The starting design was a 70-residue minibinder modelled against the epsilon chain of ATP synthase from Desulfurobacterium. It lay with a helix and neighbouring strands against a face of the target made largely of β-strands. Because the structures and outcomes described here were model predictions, experiments might show something different.

Target sequence: MAVKKGLHTVDLKIASLTGKHFGGKAKEVYVDMDDSMIGVLPAHQPEFYKFNAASVSFINENGEEEKYYVYDGFLEIEQDQVLVAVKDIYKPGEITVDEVKEEIKSMEKEIESLPEEEVDKKRKLEEELEKKKVLLQKLMFS

Starting binder sequence: MLQVKYDENGKLQFVLDAEDLNSEVSDPDDFSSDDFAVEQEGDYIVIMAKEDADFSAVAEAIKAIRAKRR

Modelled complex:
Amino acid sequence: MAVKKGLHTVDLKIASLTGKHFGGKAKEVYVDMDDSMIGVLPAHQPEFYKFNAASVSFINENGEEEKYYVYDGFLEIEQDQVLVAVKDIYKPGEITVDEVKEEIKSMEKEIESLPEEEVDKKRKLEEELEKKKVLLQKLMFS
Amino acid sequence: MLQVKYDENGKLQFVLDAEDLNSEVSDPDDFSSDDFAVEQEGDYIVIMAKEDADFSAVAEAIKAIRAKRR
């Protein structure tokens, strides 16, 4: 009963390291992550997921669909709150498929050019590269 | 419940009630690393991601610091 006002909505918050953020009520939230998509309605059970990238779409209080792409973070669902905490966030069009493809090419060349003894740096760049590849996939197909 | 806020310098902070602290954690400050700082501020535990932090490490720290659900 304490969530009577939120019975038909959840509180969506998207927060990023860059300072870009969103806060608002949503009737439905869909988070399409690396290997899974989660649809969140009021009274959803608690969940915590890490992801390399995702698309976040939601139906606002006016019944309109809104969408963000998010990069490197996690999703937490608890008590009608949906928290998406990430390194960075993009509105559609703020970052393009071509821009991400060029970043990937540049990172691949950097990894290839590293001396063999730079094992830890190479591993970290490969992890970052995987995150960019997932972001590309979401921009193209989600 | 995990909360987020920005400090006066615009840095992202994750905030937990100290009551939600994992009982196996004796000193939350021991979780601090090159990727994030952890401090107790009164009734709250604050986790601040450092510049260019490995966000996977931040997520793991949050999971480890919080009380386990059963």
């Amino acid at each position: 009963m304490a969530v009577k006002k939120g019975l038909h909505t959840v509180d969506l918050k998207i927060a990023s390291l860059t300072g870009k953020h969103f806060g608002g009520k949503a009737k439905e939230v869909y988070v399409d992550m690396d290997d899974s998509m989660i649809g969140v309605l009021p009274a959803h059970q608690p969940e915590f997921y890490k992801f390399n990238a995702a698309s976040v779409s939601f139906i606002n209080e006016n019944g309109e669909e809104e969408k963000y792409y998010v990069y490197d973070g996690f999703l937490e669902i608890e008590q009608d709150q949906v928290l998406v905490a990430v390194k960075d966030i993009y509105k559609p069009g703020e970052i393009t498929v071509d821009e991400v493809k060029e970043e990937i090419k540049s990172m691949e060349k950097e990894i290839e050019s590293l001396p063999e003894e730079e094992v830890d740096k190479k591993r970290k760049l490969e992890e970052e590269l995987e995150k960019k590849k997932v972001l590309l996939q979401k921009l193209m197909f989600s | 419940m995990l909360q987020v806020k920005y400090d006066e310098n615009g840095k992202l902070q994750f905030v937990l009630d100290a009551e939600d602290l994992n009982s196996e954690v004796s000193d939350p400050d021991d979780f601090s690393s090159d990727d994030f700082a952890v401090e107790q501020e009164g009734d709250y535990i604050v986790i601040m991601a450092k510049e260019d932090a490995d966000f996977s490490a931040v997520a793991e720290a949050i999971k480890a610091i919080r009380a386990k659900r059963r």

The binder's Leu2, Val4, Leu12, Phe14 and Phe55 covered a nonpolar patch that included the target's Leu17, Phe74, Leu83 and Ala85. Around it, the binder's Asp54 and Glu60 formed salt bridges to the target's Lys131 and Lys50, while its Arg66 and Arg69 paired with the target's Glu76 and Glu78. Each mutant was made from, and compared with, the best binder so far, termed the working design.

The first mutant combined L12R, F14W and E60V. Leu12 had rested on the target's Leu17, Phe14 on its Phe74 and Ala85, and Glu60 against its Lys50. In short, much worse binding was predicted. No reliable bound arrangement emerged. Placing a charge on a nonpolar patch, enlarging a packed ring and removing a salt bridge could each have contributed.

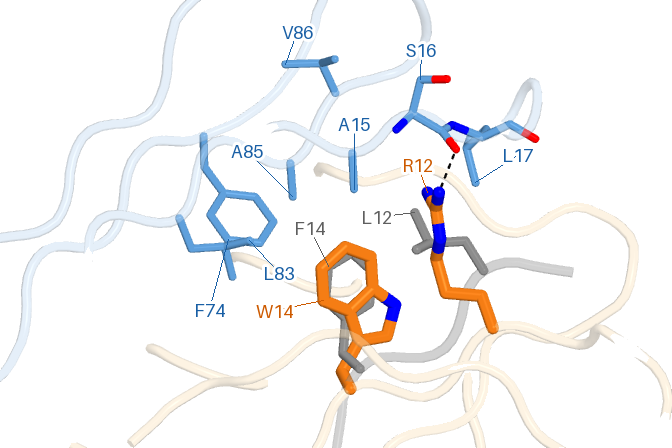
Mutations L12R and F14W near the target's Leu17, Phe74 and Ala85, with old side chains gray, new ones orange and target residues blue. Each close-up shows one of several predicted models, with close polar atoms joined by dashes; some don't hold up in repeat predictions, and the text doesn't count them.

F55S replaced a ring at the start of the helix that touched the target's Leu17, Asp72 to Phe74, and Ala85 to Lys87. With this mutation, the modelled complex seemed more loosely bound. Serine hydrogen-bonded to the target's Asp72 and Gly73 but gave up most of the packing, suggesting that polar bonds could not make up for leaving this pocket unfilled.

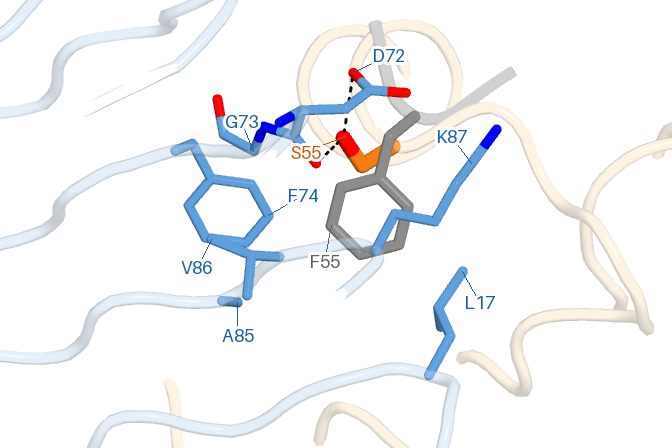
F55S with the target's Leu17, Asp72, Gly73, Phe74 and Ala85.

A49P altered a strand residue that only grazed the target's Leu17. It appeared to help predicted binding, and the mutant became the working design. Proline made equally light contact, while the binder's Met1 gained packing on the target's Glu76 and Leu83 and a backbone hydrogen bond to Glu78, and its Leu2 and Val4 lost some packing. Proline may have restrained the backbone favourably, but its own contacts did not explain the gain.

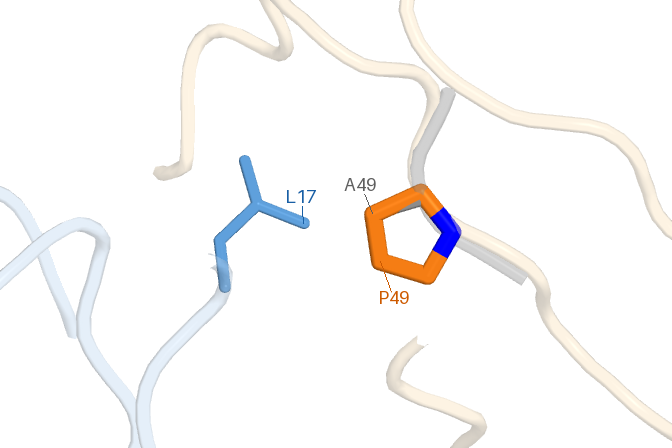
A49P beside the target's Leu17.

F55Y added a hydroxyl to the ring seated among the target's Leu17, Ala85 and Val86. The expectation from the model was that it greatly weakened binding. Tyrosine kept the packing and also touched the target's Phe74, although the binder's Ser56 lost its hydrogen bond to the target's Lys50. The pocket probably had little tolerance for a longer rigid side chain with a polar tip.

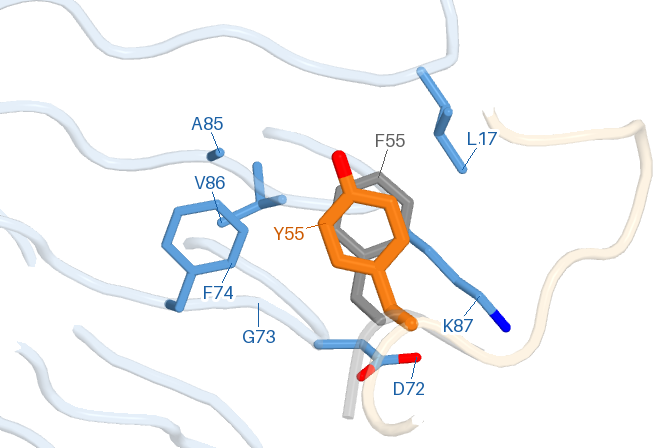
F55Y among the target's Leu17, Phe74, Ala85, Val86 and Lys87.

D54E lengthened a loop acid that paired with the target's Lys131 while lying near its Asp72 and Glu127. The verdict was likely worse binding, as computed. Glutamate preserved the salt bridge but now lay near the target's Glu127 and Glu128, and the bond from the binder's Ser56 was again lost. The extra reach may have carried the charge further toward repelling neighbours.

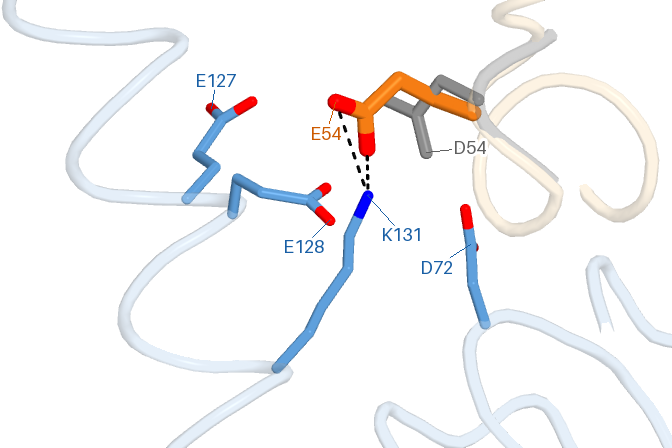
D54E with the target's Asp72, Glu127, Glu128 and Lys131.

A53K changed a small loop residue whose backbone hydrogen-bonded to the target's Lys87. With lysine there, the complex was predicted to be far more loosely bound. The model could not place the binder with confidence, so the cause remained uncertain, though a long cation may have been crowded or repelled near the target's lysines.

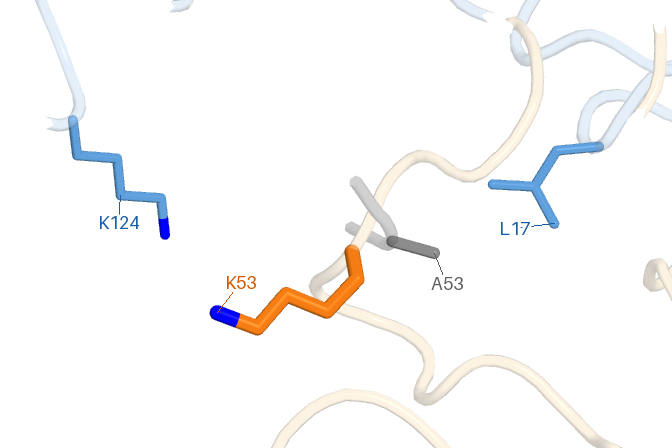
A53K laid onto the earlier design's pose, with the target's Leu17 and Lys124.

R70E reversed the charge of the C-terminal residue, which had no lasting contact with the target. It seemed not to matter for predicted binding. Glutamate also stayed clear of the target, presumably too distant for its charge to count.

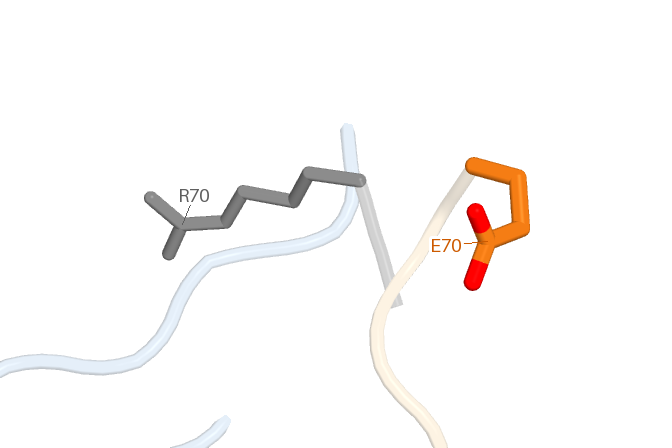
R70E, with the old binder laid onto the new pose and no target residue near enough to draw.

Y6E removed a strand tyrosine that hydrogen-bonded to the backbone of the target's Ser16 and lay against its Gly19. The calculation suggested that this weakened binding. Glutamate exchanged those contacts for a hydrogen bond to the target's His21, apparently a poor substitute for the ring's reach and flat surface.

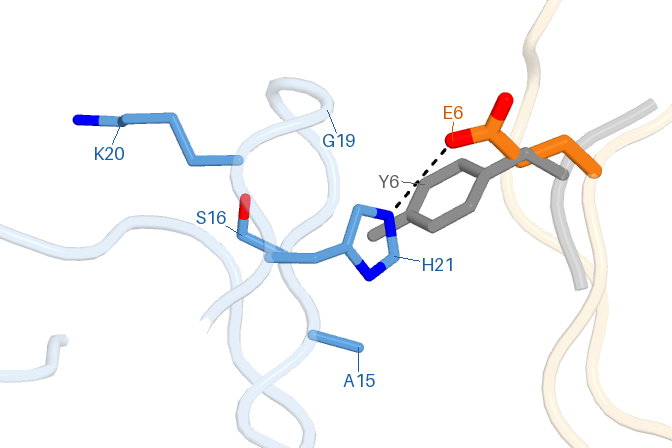
Y6E near the target's Ser16, Gly19 and His21.

D52E, A59I and R66K were introduced together. Asp52 had brushed the target's Lys87, Ala59 had nestled against its Phe48, Lys50 and Phe74, and Arg66 had paired with its Glu76. In brief, the prediction was worse binding. Glu52 made no stable contact, Ile59 additionally reached the target's Gly73, and Lys66 kept the salt bridge while touching its Phe48. The binder's Ala53 and Asp54 lost their bonds to the target's Lys87 and Lys131. Bulkier isoleucine may have displaced the helix, but no single mutation could be blamed.

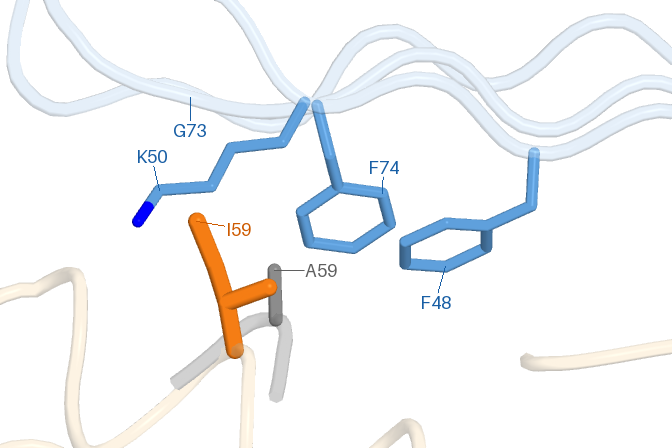
A59I against the target's Phe48, Lys50, Gly73 and Phe74.

K63M replaced a helix lysine that leaned on the target's Phe48. With methionine, the modelled complex seemed more tightly bound, and this mutant became the working design. Met63 packed against both Phe48 and Lys50 of the target, although the backbone bond from the binder's Ala53 lapsed. It probably supplied the same flexible nonpolar surface as lysine without bringing a positive charge near the target's Lys50.

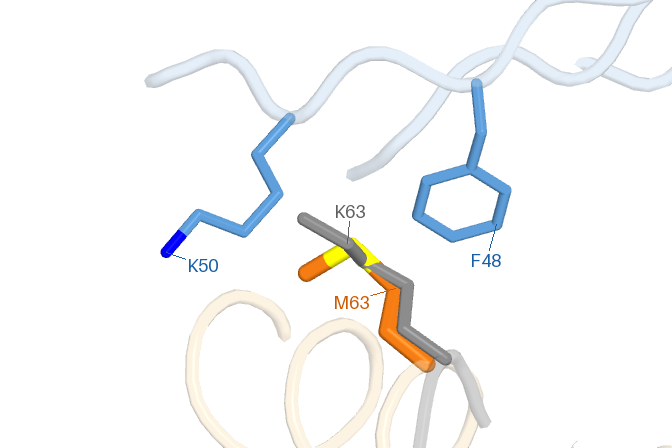
K63M with the target's Phe48 and Lys50.

Another mutant combined Y44D, F55M and K68Y. Tyr44 and Lys68 had no persistent target contacts, whereas Phe55 filled the pocket by the target's Leu17 and Ala85 and made a backbone hydrogen bond to its Asp72. The set seemed to help computed binding, and all three were carried into the working design. Met55 retained that bond and most of the packing, touching the target's Phe74 in place of Gly73, while Asp44 and Tyr68 remained off the interface. The binder's Val4 and Leu12 gained contacts with the target's Lys13 and Ala15, and its Tyr6 lost hold of the target's Ser16 and Gly19. Flexible, nonpolar methionine plausibly suited a pocket where serine was too small and tyrosine too rigid and polar, but its contribution was never isolated.

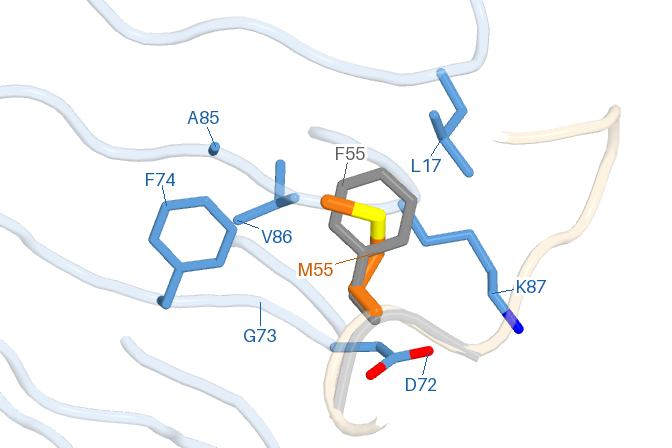
F55M among the target's Leu17, Asp72, Phe74, Ala85, Val86 and Lys87.

Q3N shortened a strand residue that did not steadily engage the target. The model's estimate was that it left binding essentially unchanged. Asparagine likewise found no partner, consistent with a side chain facing away from the interface.

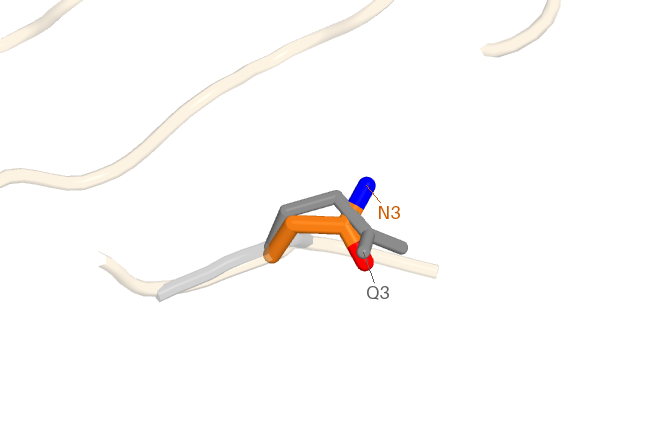
Q3N, with no target residue close enough to show.

R66M replaced the helix arginine that formed a salt bridge with the target's Glu76. Put briefly, binding was predicted to be worse. Methionine scarcely reached Glu76, and the binder's Met63 slipped off the target's Lys50. Although the binder's Leu2 gained contacts with that glutamate, they apparently did not compensate for the lost charge pair.

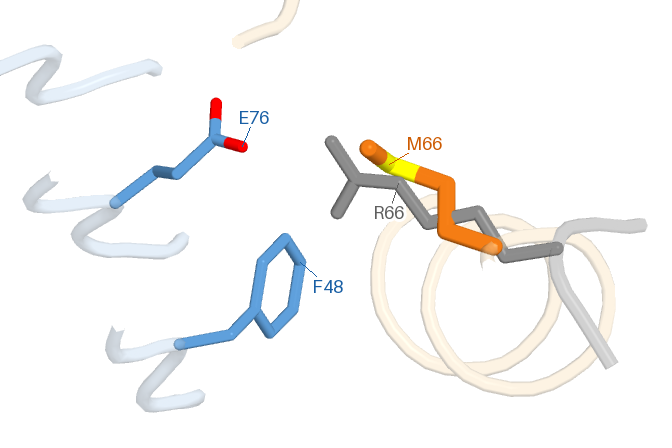
R66M near the target's Phe48 and Glu76.

L2Y enlarged a residue that packed on the target's Phe74 and Leu83. With tyrosine, the complex seemed more loosely bound in the model. Tyr2 hydrogen-bonded to the target's Glu76 and still touched Leu83, but left Phe74. The binder's Val4 and Tyr6 gained hydrogen bonds, while its Met1 and Leu12 lost packing. Close nonpolar fit therefore seemed to be worth more here than added polar bonds.

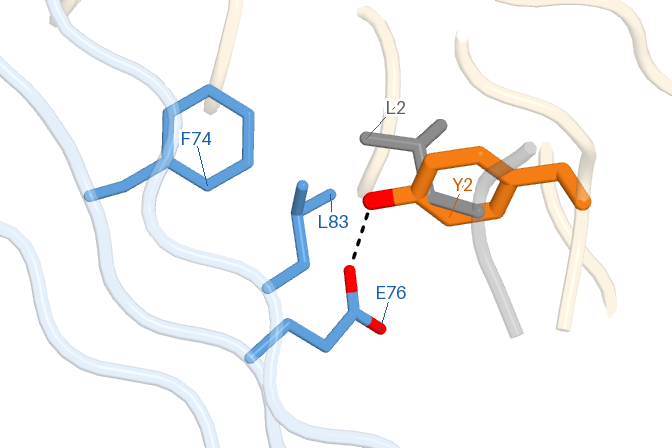
L2Y with the target's Phe74, Glu76 and Leu83.

N22S changed a loop residue with no regular partner on the target. It appeared to make little difference to predicted binding. Serine made no lasting contact either, as might be expected of a polar exchange far from the site.

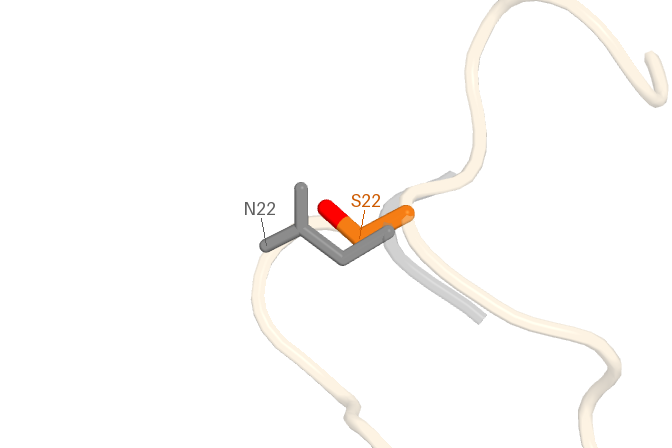
N22S, with no target residue within drawing distance.

F36Q substituted a strand phenylalanine that lay outside the interface. The computation indicated that binding stayed about the same. Glutamine also remained apart from the target, which suggested that the ring was not needed to support the modelled binding surface.

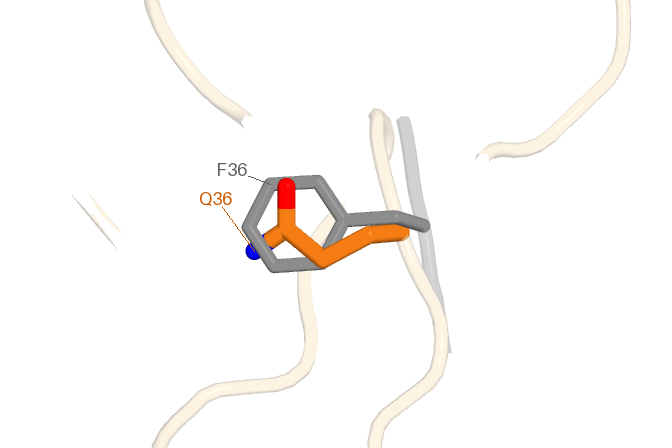
F36Q, with no target residue nearby to display.

S56G removed a helix side chain that hydrogen-bonded to the target's Lys50, at a position whose backbone bonded to its Asp72. The summary prediction was likely no change. Glycine kept only the backbone bond, and the binder's Met63 lost contact with the target's Lys50. New backbone bonds from the binder's Leu2 and Asp52 to the target's Glu76 and Lys87 may have offset these losses.

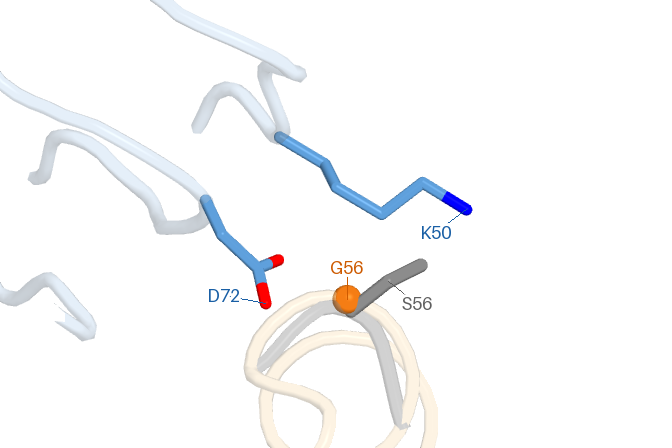
S56G with the target's Lys50 and Asp72.

The best design overall thus carried Y44D, A49P, F55M, K63M and K68Y. It was predicted to bind far better than the starting design, with a confidently modelled interface.

Final binder sequence: MLQVKYDENGKLQFVLDAEDLNSEVSDPDDFSSDDFAVEQEGDDIVIMPKEDADMSAVAEAIMAIRAYRR

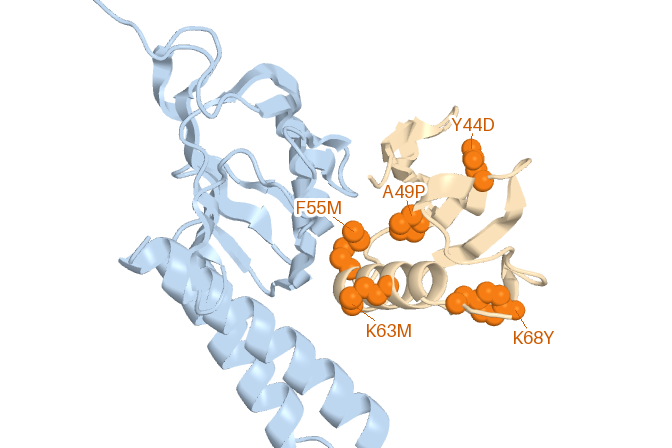
The final complex, with the target pale blue, the binder pale orange and side chains that differ from the start as orange spheres.

Taken together, the predictions favoured nonpolar coverage of the target's Leu17, Phe48, Phe74, Leu83 and Ala85. On the binder, this meant methionine or phenylalanine at position 55, leucine at 2 and uncharged methionine at 63, supported by Met1, Val4, Leu12, Phe14, Ala59 and Ile62, with proline preferred at 49. At the rim, they favoured a short acid at 54 facing the target's Lys131 and a positive charge at 66 facing its Glu76, while the binder's Glu60 remained paired with the target's Lys50. They weighed against serine or tyrosine at 55, lysine in place of the small Ala53, tyrosine at 2, glutamate at 6 or 54, and in general against trading snug nonpolar packing for extra hydrogen bonds.